The starting design is a nanobody of 117 residues that sits against a surface of helix and strand on its target, the probable chemoreceptor glutamine deamidase CheD from unclassified Candidatus Altiarchaeales.

Target sequence: MPKKITIGMAEFRIVHNPCILEILGLGSCIAICLYDRKNRIAAMAHSMLPDSRNSAPGINPLRFVDKTVDAMLSSMNALGCKNRDIRAKICGGAEIFHNVPKLSDIGRQNIKAVRKKLRSKGIKIIAEDVGGSEGRSIWFDTETGDVVISKIHKPTITI

Starting nanobody: QVQLQESGGGLVQAGGSLRLSCKASGISLSLAMTTWYRQAPGKERELVALITMFGDIITVDSVKGRFTISRDNVQNTVYLEMNNLKPEDTAVYYCNAYDYLTFESYWGQGTQVTVSS

The predicted pose of the binder on its target:
């Protein structure tokens, strides 16, 4: 059985060996799954907020999509990965807080931010399961590249 | 100002061991990705091992099982324990720290490791 690693908020993990990377209870946050099949290097992040531009000094930058992608790519590039060989899958960005105006749009903003950032870095997104109003749990199999997604009362899907 | 200082290099016989240290000031290595690289004469610099802020360790296949990277947060130092050394491990070893707070990268000046047969 491959090793399983649970990824918390504002955290990313990078692995070379077969393992299952999981995020449980993903709401408006975005999961970013990066895989270089040639080098067999995978990374997965759990990012919370779209953009660091107005963040206060000293705030953990890995809360923000833009900084999280930078950190993930710097780590993969150090291991010999080239951006053109990295493929992305993204999940999450649900609208969980429908009746709280300041919070109701974070899911959509995260989706927009991660698409913009990955495109700007030349990273091709090959699959998505984003938006909606339901939380997700996800499992990224670093041996196959598959992402399995569970939503309450629905069959699991694989992307 | 940020400084990385490598130490622990030297001359050793094949089969021997060395422990390299990368001591930092001006940044916290507990909030960085620290990478050991090496460069043999006439060759490109190559990654040997890294340890991330979150404790992920990746070691290249050529040294897997022989080299171990670790971090001591109290001493603000990352180590490379090198065992069963071979002549092909001869190189200048460099540490690099990528600070996740500032997204700046820093290099040490290197320490020579020479493995005689």

All structures and outcomes here are computed, and none comes from a binding experiment. Numbering runs sequentially along each chain, without an antibody scheme.

The nanobody's CDR2 lies along a target strand, where F54 meets the target's E11 and F12, and D56 forms a salt bridge with target R13. From CDR3, Y98, Y100 and F103 rest on the helical region spanning target P61 to S75. The binder's L47, L50 and I58 gather around target L79. Replacements are always in the nanobody, and each mutant is compared with the template, the best design so far.

What does F103S in CDR3 do? It is predicted to improve binding. The phenylalanine lay against target P61, K67, D70 and A71, whereas serine only grazes K67 and D70. The backbone of binder L101 gains a hydrogen bond to target K67, so removing the ring may let the loop settle differently. This mutant becomes the template.

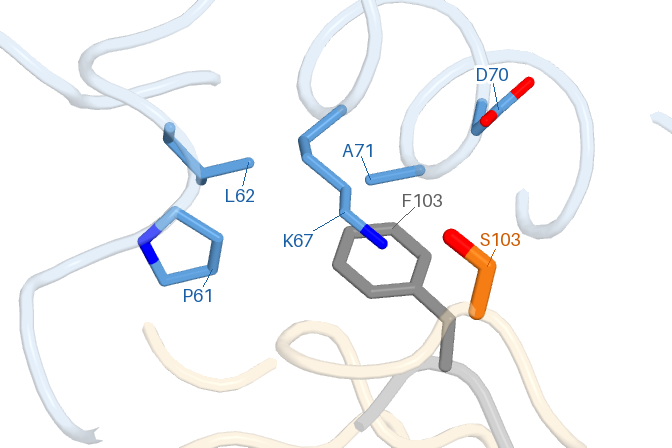
F103S near target P61, K67, D70 and A71, with the old side chain gray, the new one orange and target residues blue. Throughout, dashed lines are the polar contacts of just the one model drawn; some don't hold up in repeat predictions, and the text doesn't count them.

How does L50G/D56Y/Y100L fare? It underperforms badly in silico, with no reliable pose. It alters the residues touching target L79, R13 and F12 all at once, so the blame cannot be divided.

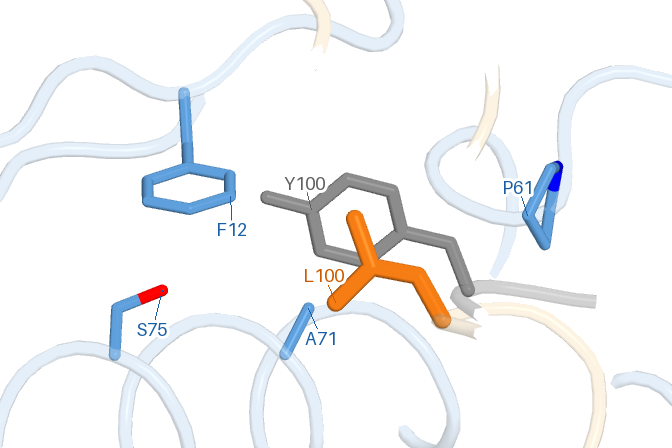
Y100L overlaid on the template's pose, near target F12, P61, A71 and S75.

What about D56A alone? This is predicted to be severely damaging, and no convincing complex forms. The aspartate paired with target R13 and hydrogen bonded to the backbone of I14. Alanine can do neither, which suggests that these polar links anchor CDR2.

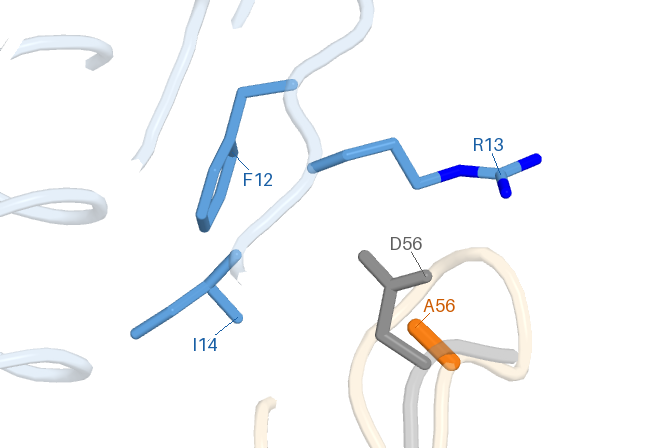
D56A beside target F12, R13 and I14.

What follows from D56E/Y98R/Y100F? Predicted binding is greatly impaired, and the placement becomes uncertain. Glutamate keeps the charge facing target R13 but is longer, phenylalanine drops a hydroxyl, and arginine puts a charge where a ring met target A71 and S74. Any of these could matter.

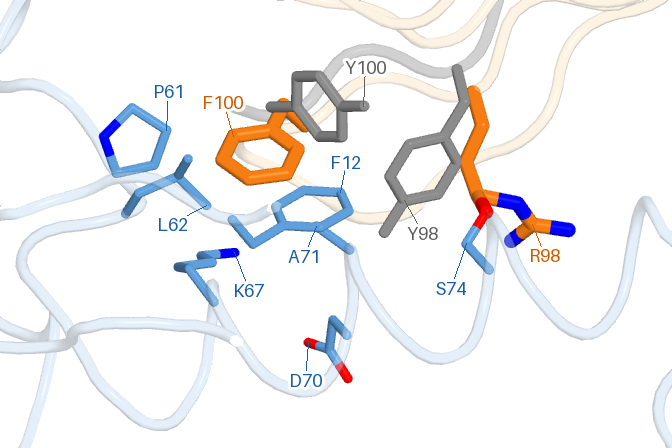
Y100F and Y98R among target F12, L62, D70, A71 and S74.

How does Y100E compare with the template? It falls far behind in silico and yields no trustworthy pose. The tyrosine rested on target F12 and A71, a nonpolar patch that probably cannot compensate for burying a carboxylate.

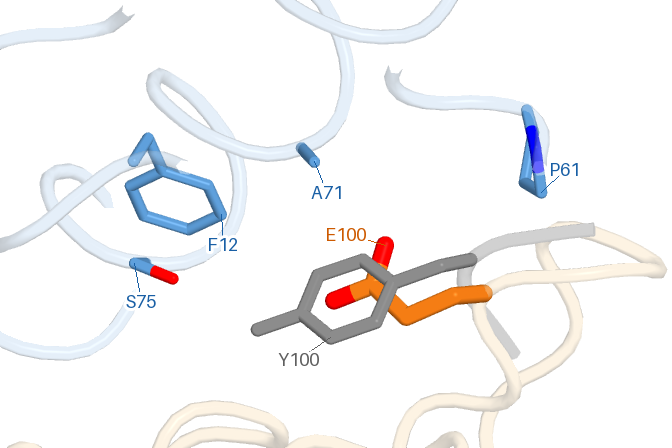
Y100E near target F12, P61, A71 and S75.

What is the effect of Y98M in CDR3? It is predicted to impair binding sharply. Methionine still reaches target S74 but not A71, and the hydrogen bond from binder L101 to target K67 disappears. A flexible chain may support the loop less well than a flat ring.

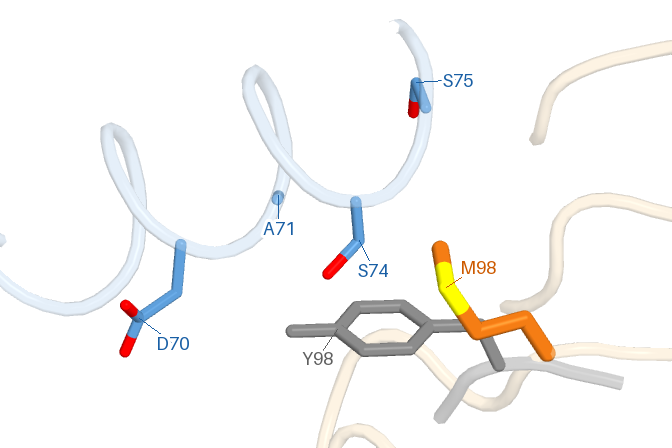
Y98M beside target D70, A71, S74 and S75.

And Y98N at the same position? This mutant underperforms in silico, though less severely. The short amide loses target A71 and only brushes S74, again suggesting that the ring's broad surface is useful.

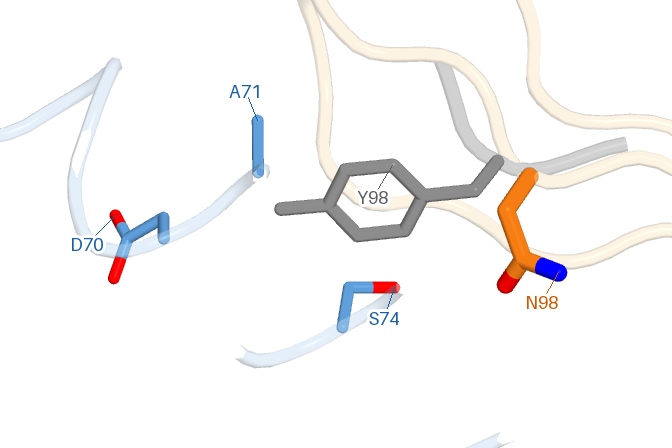
Y98N beside target D70, A71 and S74.

What happens with T52K/Y98H? The pair is predicted to be highly damaging, leaving no dependable pose. A long, charged lysine replaces a CDR2 threonine that skimmed target I14, while a smaller, more polar ring replaces the tyrosine on target A71 and S74. Their effects are not separated.

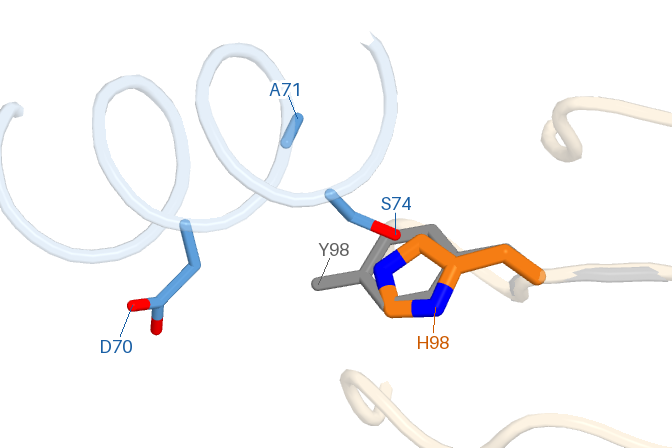
Y98H overlaid on the template's pose, near target D70, A71 and S74.

How does I58F/L101D/S105N do? It outperforms the template in silico. In the template, I58 touches only target L79, while phenylalanine also reaches I14, V15, H16 and I41. Binder D101 keeps the backbone hydrogen bond to target K67, and position 105 makes no lasting contact before or after. Fuller coverage of a largely hydrophobic patch is a plausible cause, although no mutant isolates it. All three replacements enter the template.

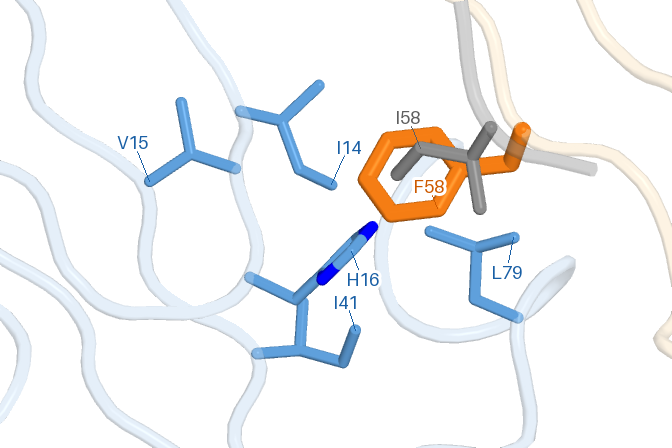
I58F among target I14, V15, H16, I41 and L79.

What does Y98S/Y100W bring? A large loss in predicted binding results, with no credible pose. Serine removes the ring over target A71 and S74, and tryptophan may crowd the site formed by target F12, L62 and A71. Either could be responsible.

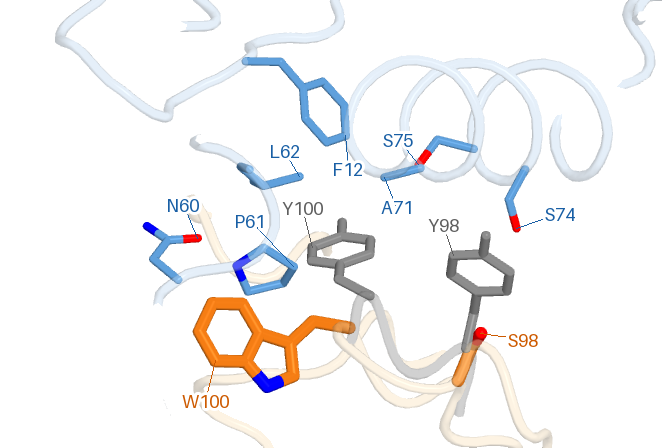
Y100W and Y98S near target F12, L62, A71 and S74.

What is the result of F54W in CDR2? It is predicted to be strongly damaging. Tryptophan retains the contacts with target E11, F12 and L62 and adds R13, so the contacts do not explain the loss. Touching more of the target need not mean fitting it better.

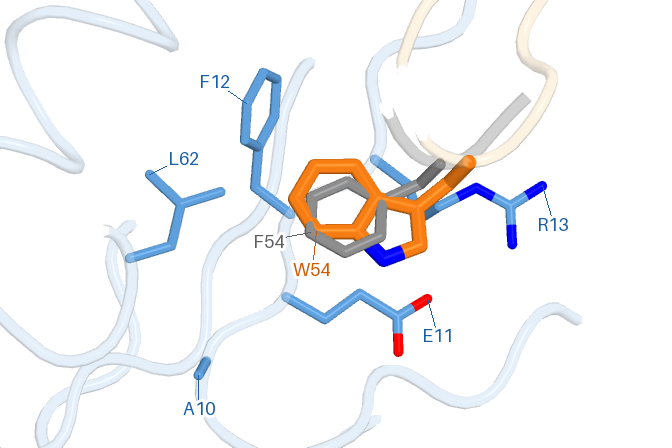
F54W against target E11, F12, R13 and L62.

Where does F54V/D101I/S103R stand? It is predicted to be tolerated, about level with the template, which is kept. Valine gives up target E11, F12 and L62 and touches R13 instead, while isoleucine preserves the backbone bond to target K67. Arginine trades serine's hydrogen bond to target D70 for salt bridges with D66 and D70, but approaches the like charge of K117. Gains and losses may cancel.

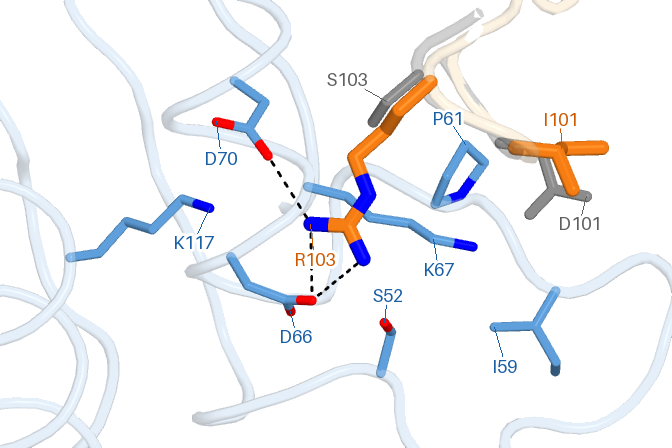
S103R and D101I near target P61, D66, K67, D70 and K117.

How does F58Y/S103T turn out? It is predicted to impair binding. Tyrosine keeps target H16 and L79 but loses I14, V15 and I41, perhaps because its hydroxyl suits that greasy patch poorly. Threonine touches target K67 and D70 without serine's hydrogen bond to D70, which may also contribute.

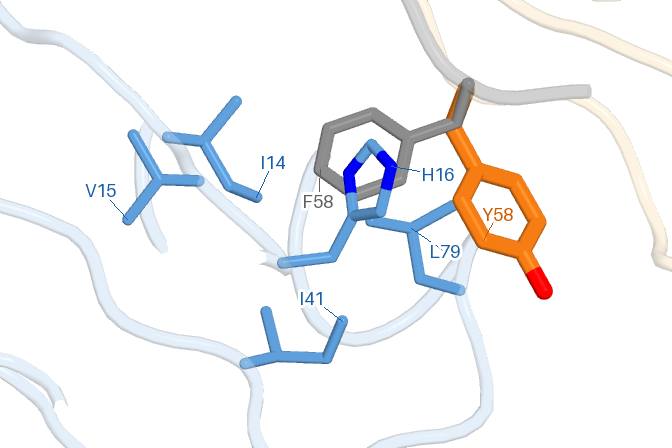
F58Y among target I14, V15, H16, I41 and L79.

What comes of Y98N/Y100R/T102I in CDR3? The mutant does far worse in silico and finds no reliable placement. Y98N was already unfavorable alone, and arginine brings a charge to the nonpolar target residues F12, L62 and A71. The threonine at 102 had only slight contact with target K67, and its role is unresolved.

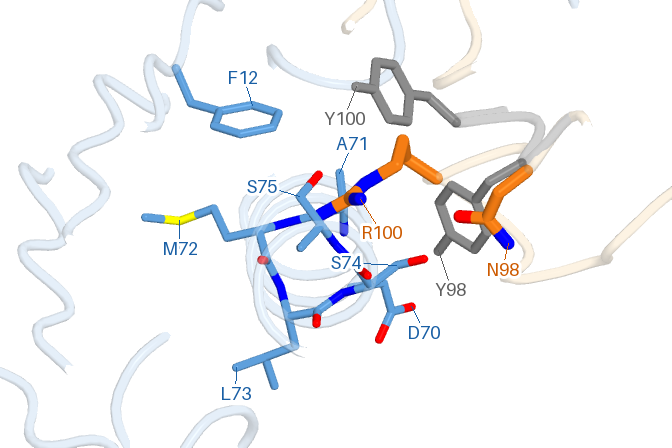
Y100R and Y98N overlaid on the template's pose, near target F12, D70, A71 and S74.

What does M33T/T34V in CDR1 change? It is predicted to be highly advantageous. Methionine simply lay against target S75, whereas threonine hydrogen bonds to it, and position 34 has no steady target contact with either side chain. Binder Y98 now also reaches target D70, and binder S103 bonds to target K67. A short polar partner may suit S75, though valine could help by supporting the fold. Both replacements join the template.

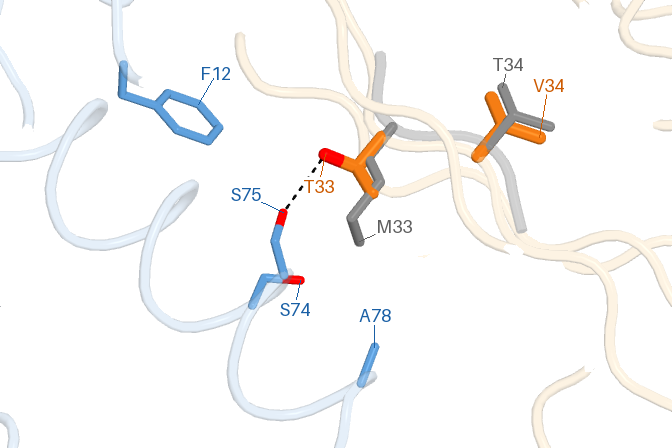
M33T and T34V near target F12, S74, S75 and A78.

What is the outcome of Y100H? It underperforms in silico. Histidine keeps target L62 and A71 but loses F12, and the bond between binder T33 and target S75 also goes. The smaller, more polar ring appears to fill this site less well.

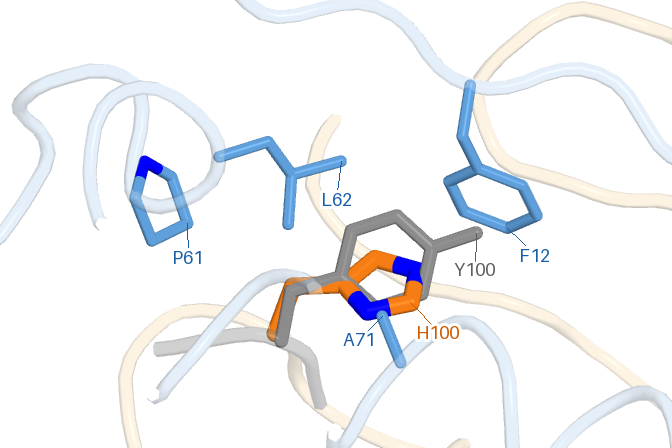
Y100H near target F12, P61, L62 and A71.

How does F54W/Y98R/Y100T perform? Predicted binding drops steeply, and no convincing pose remains. F54W was damaging alone, and the other replacements remove both tyrosine rings from around target A71, so several causes are possible.

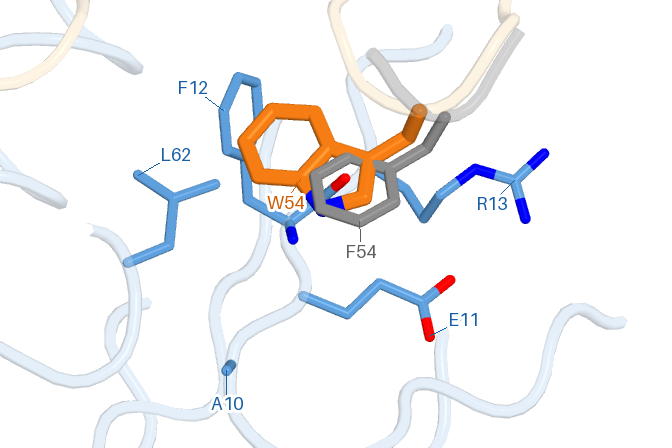
F54W overlaid on the template's pose, near target E11, F12, R13 and L62.

What about D101L/S103M? The pair is predicted to be very damaging. Both hydrogen bonds to target K67 vanish, as does the one from binder T33 to target S75. Leucine just grazes target P61, while methionine lies on P61, K67 and D70, much as the original phenylalanine did. Leucine at 101 made the backbone bond in an earlier template, so the loss may reflect methionine or the combination.

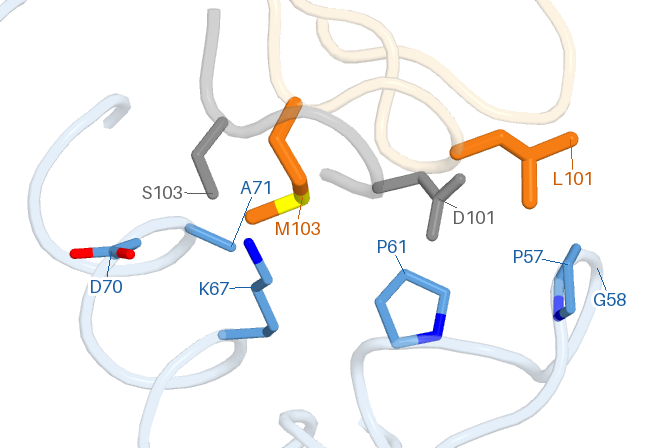
S103M and D101L near target P61, K67, D70 and A71.

The best design overall is the template carrying M33T/T34V/I58F/L101D/F103S/S105N. It far outperforms the starting design in silico, and its interface is modelled with confidence.

Final nanobody: QVQLQESGGGLVQAGGSLRLSCKASGISLSLATVTWYRQAPGKERELVALITMFGDIFTVDSVKGRFTISRDNVQNTVYLEMNNLKPEDTAVYYCNAYDYDTSENYWGQGTQVTVSS

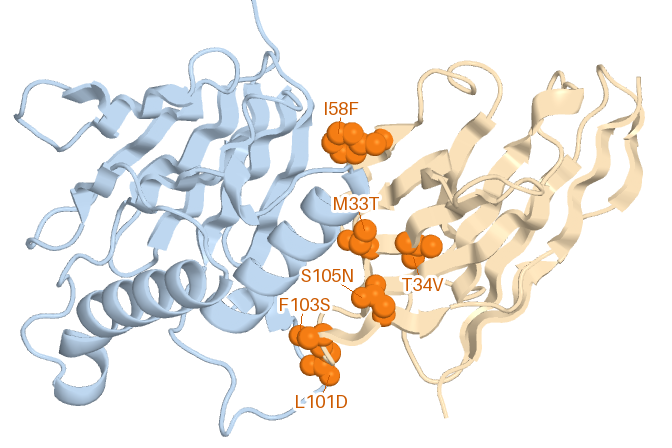
The whole final complex, with the target pale blue, the binder pale orange and side chains that differ from the start as orange spheres.

On the target's strand, the predictions favor an aspartate at binder position 56, pairing with target R13 and the backbone of I14. They favor phenylalanine at 58, over target I14, V15 and L79, with binder L47 and L50 also covering L79. Phenylalanine suits position 54, against target E11, F12 and L62, although valine is tolerated alongside other replacements.

On the helical side, they favor tyrosines at binder positions 98 and 100, the first over target D70, A71 and S74 and the second over F12, L62 and A71. Small polar residues complete the interface, with binder T33 bonding to target S75, and binder S103 and the backbone of D101 bonding to target K67. The support for T33, F58 and D101 comes from combined replacements.

The predictions argue against removing the carboxylate at binder position 56, putting tryptophan at 54, giving up either tyrosine, or placing a bulky hydrophobic side chain at 103.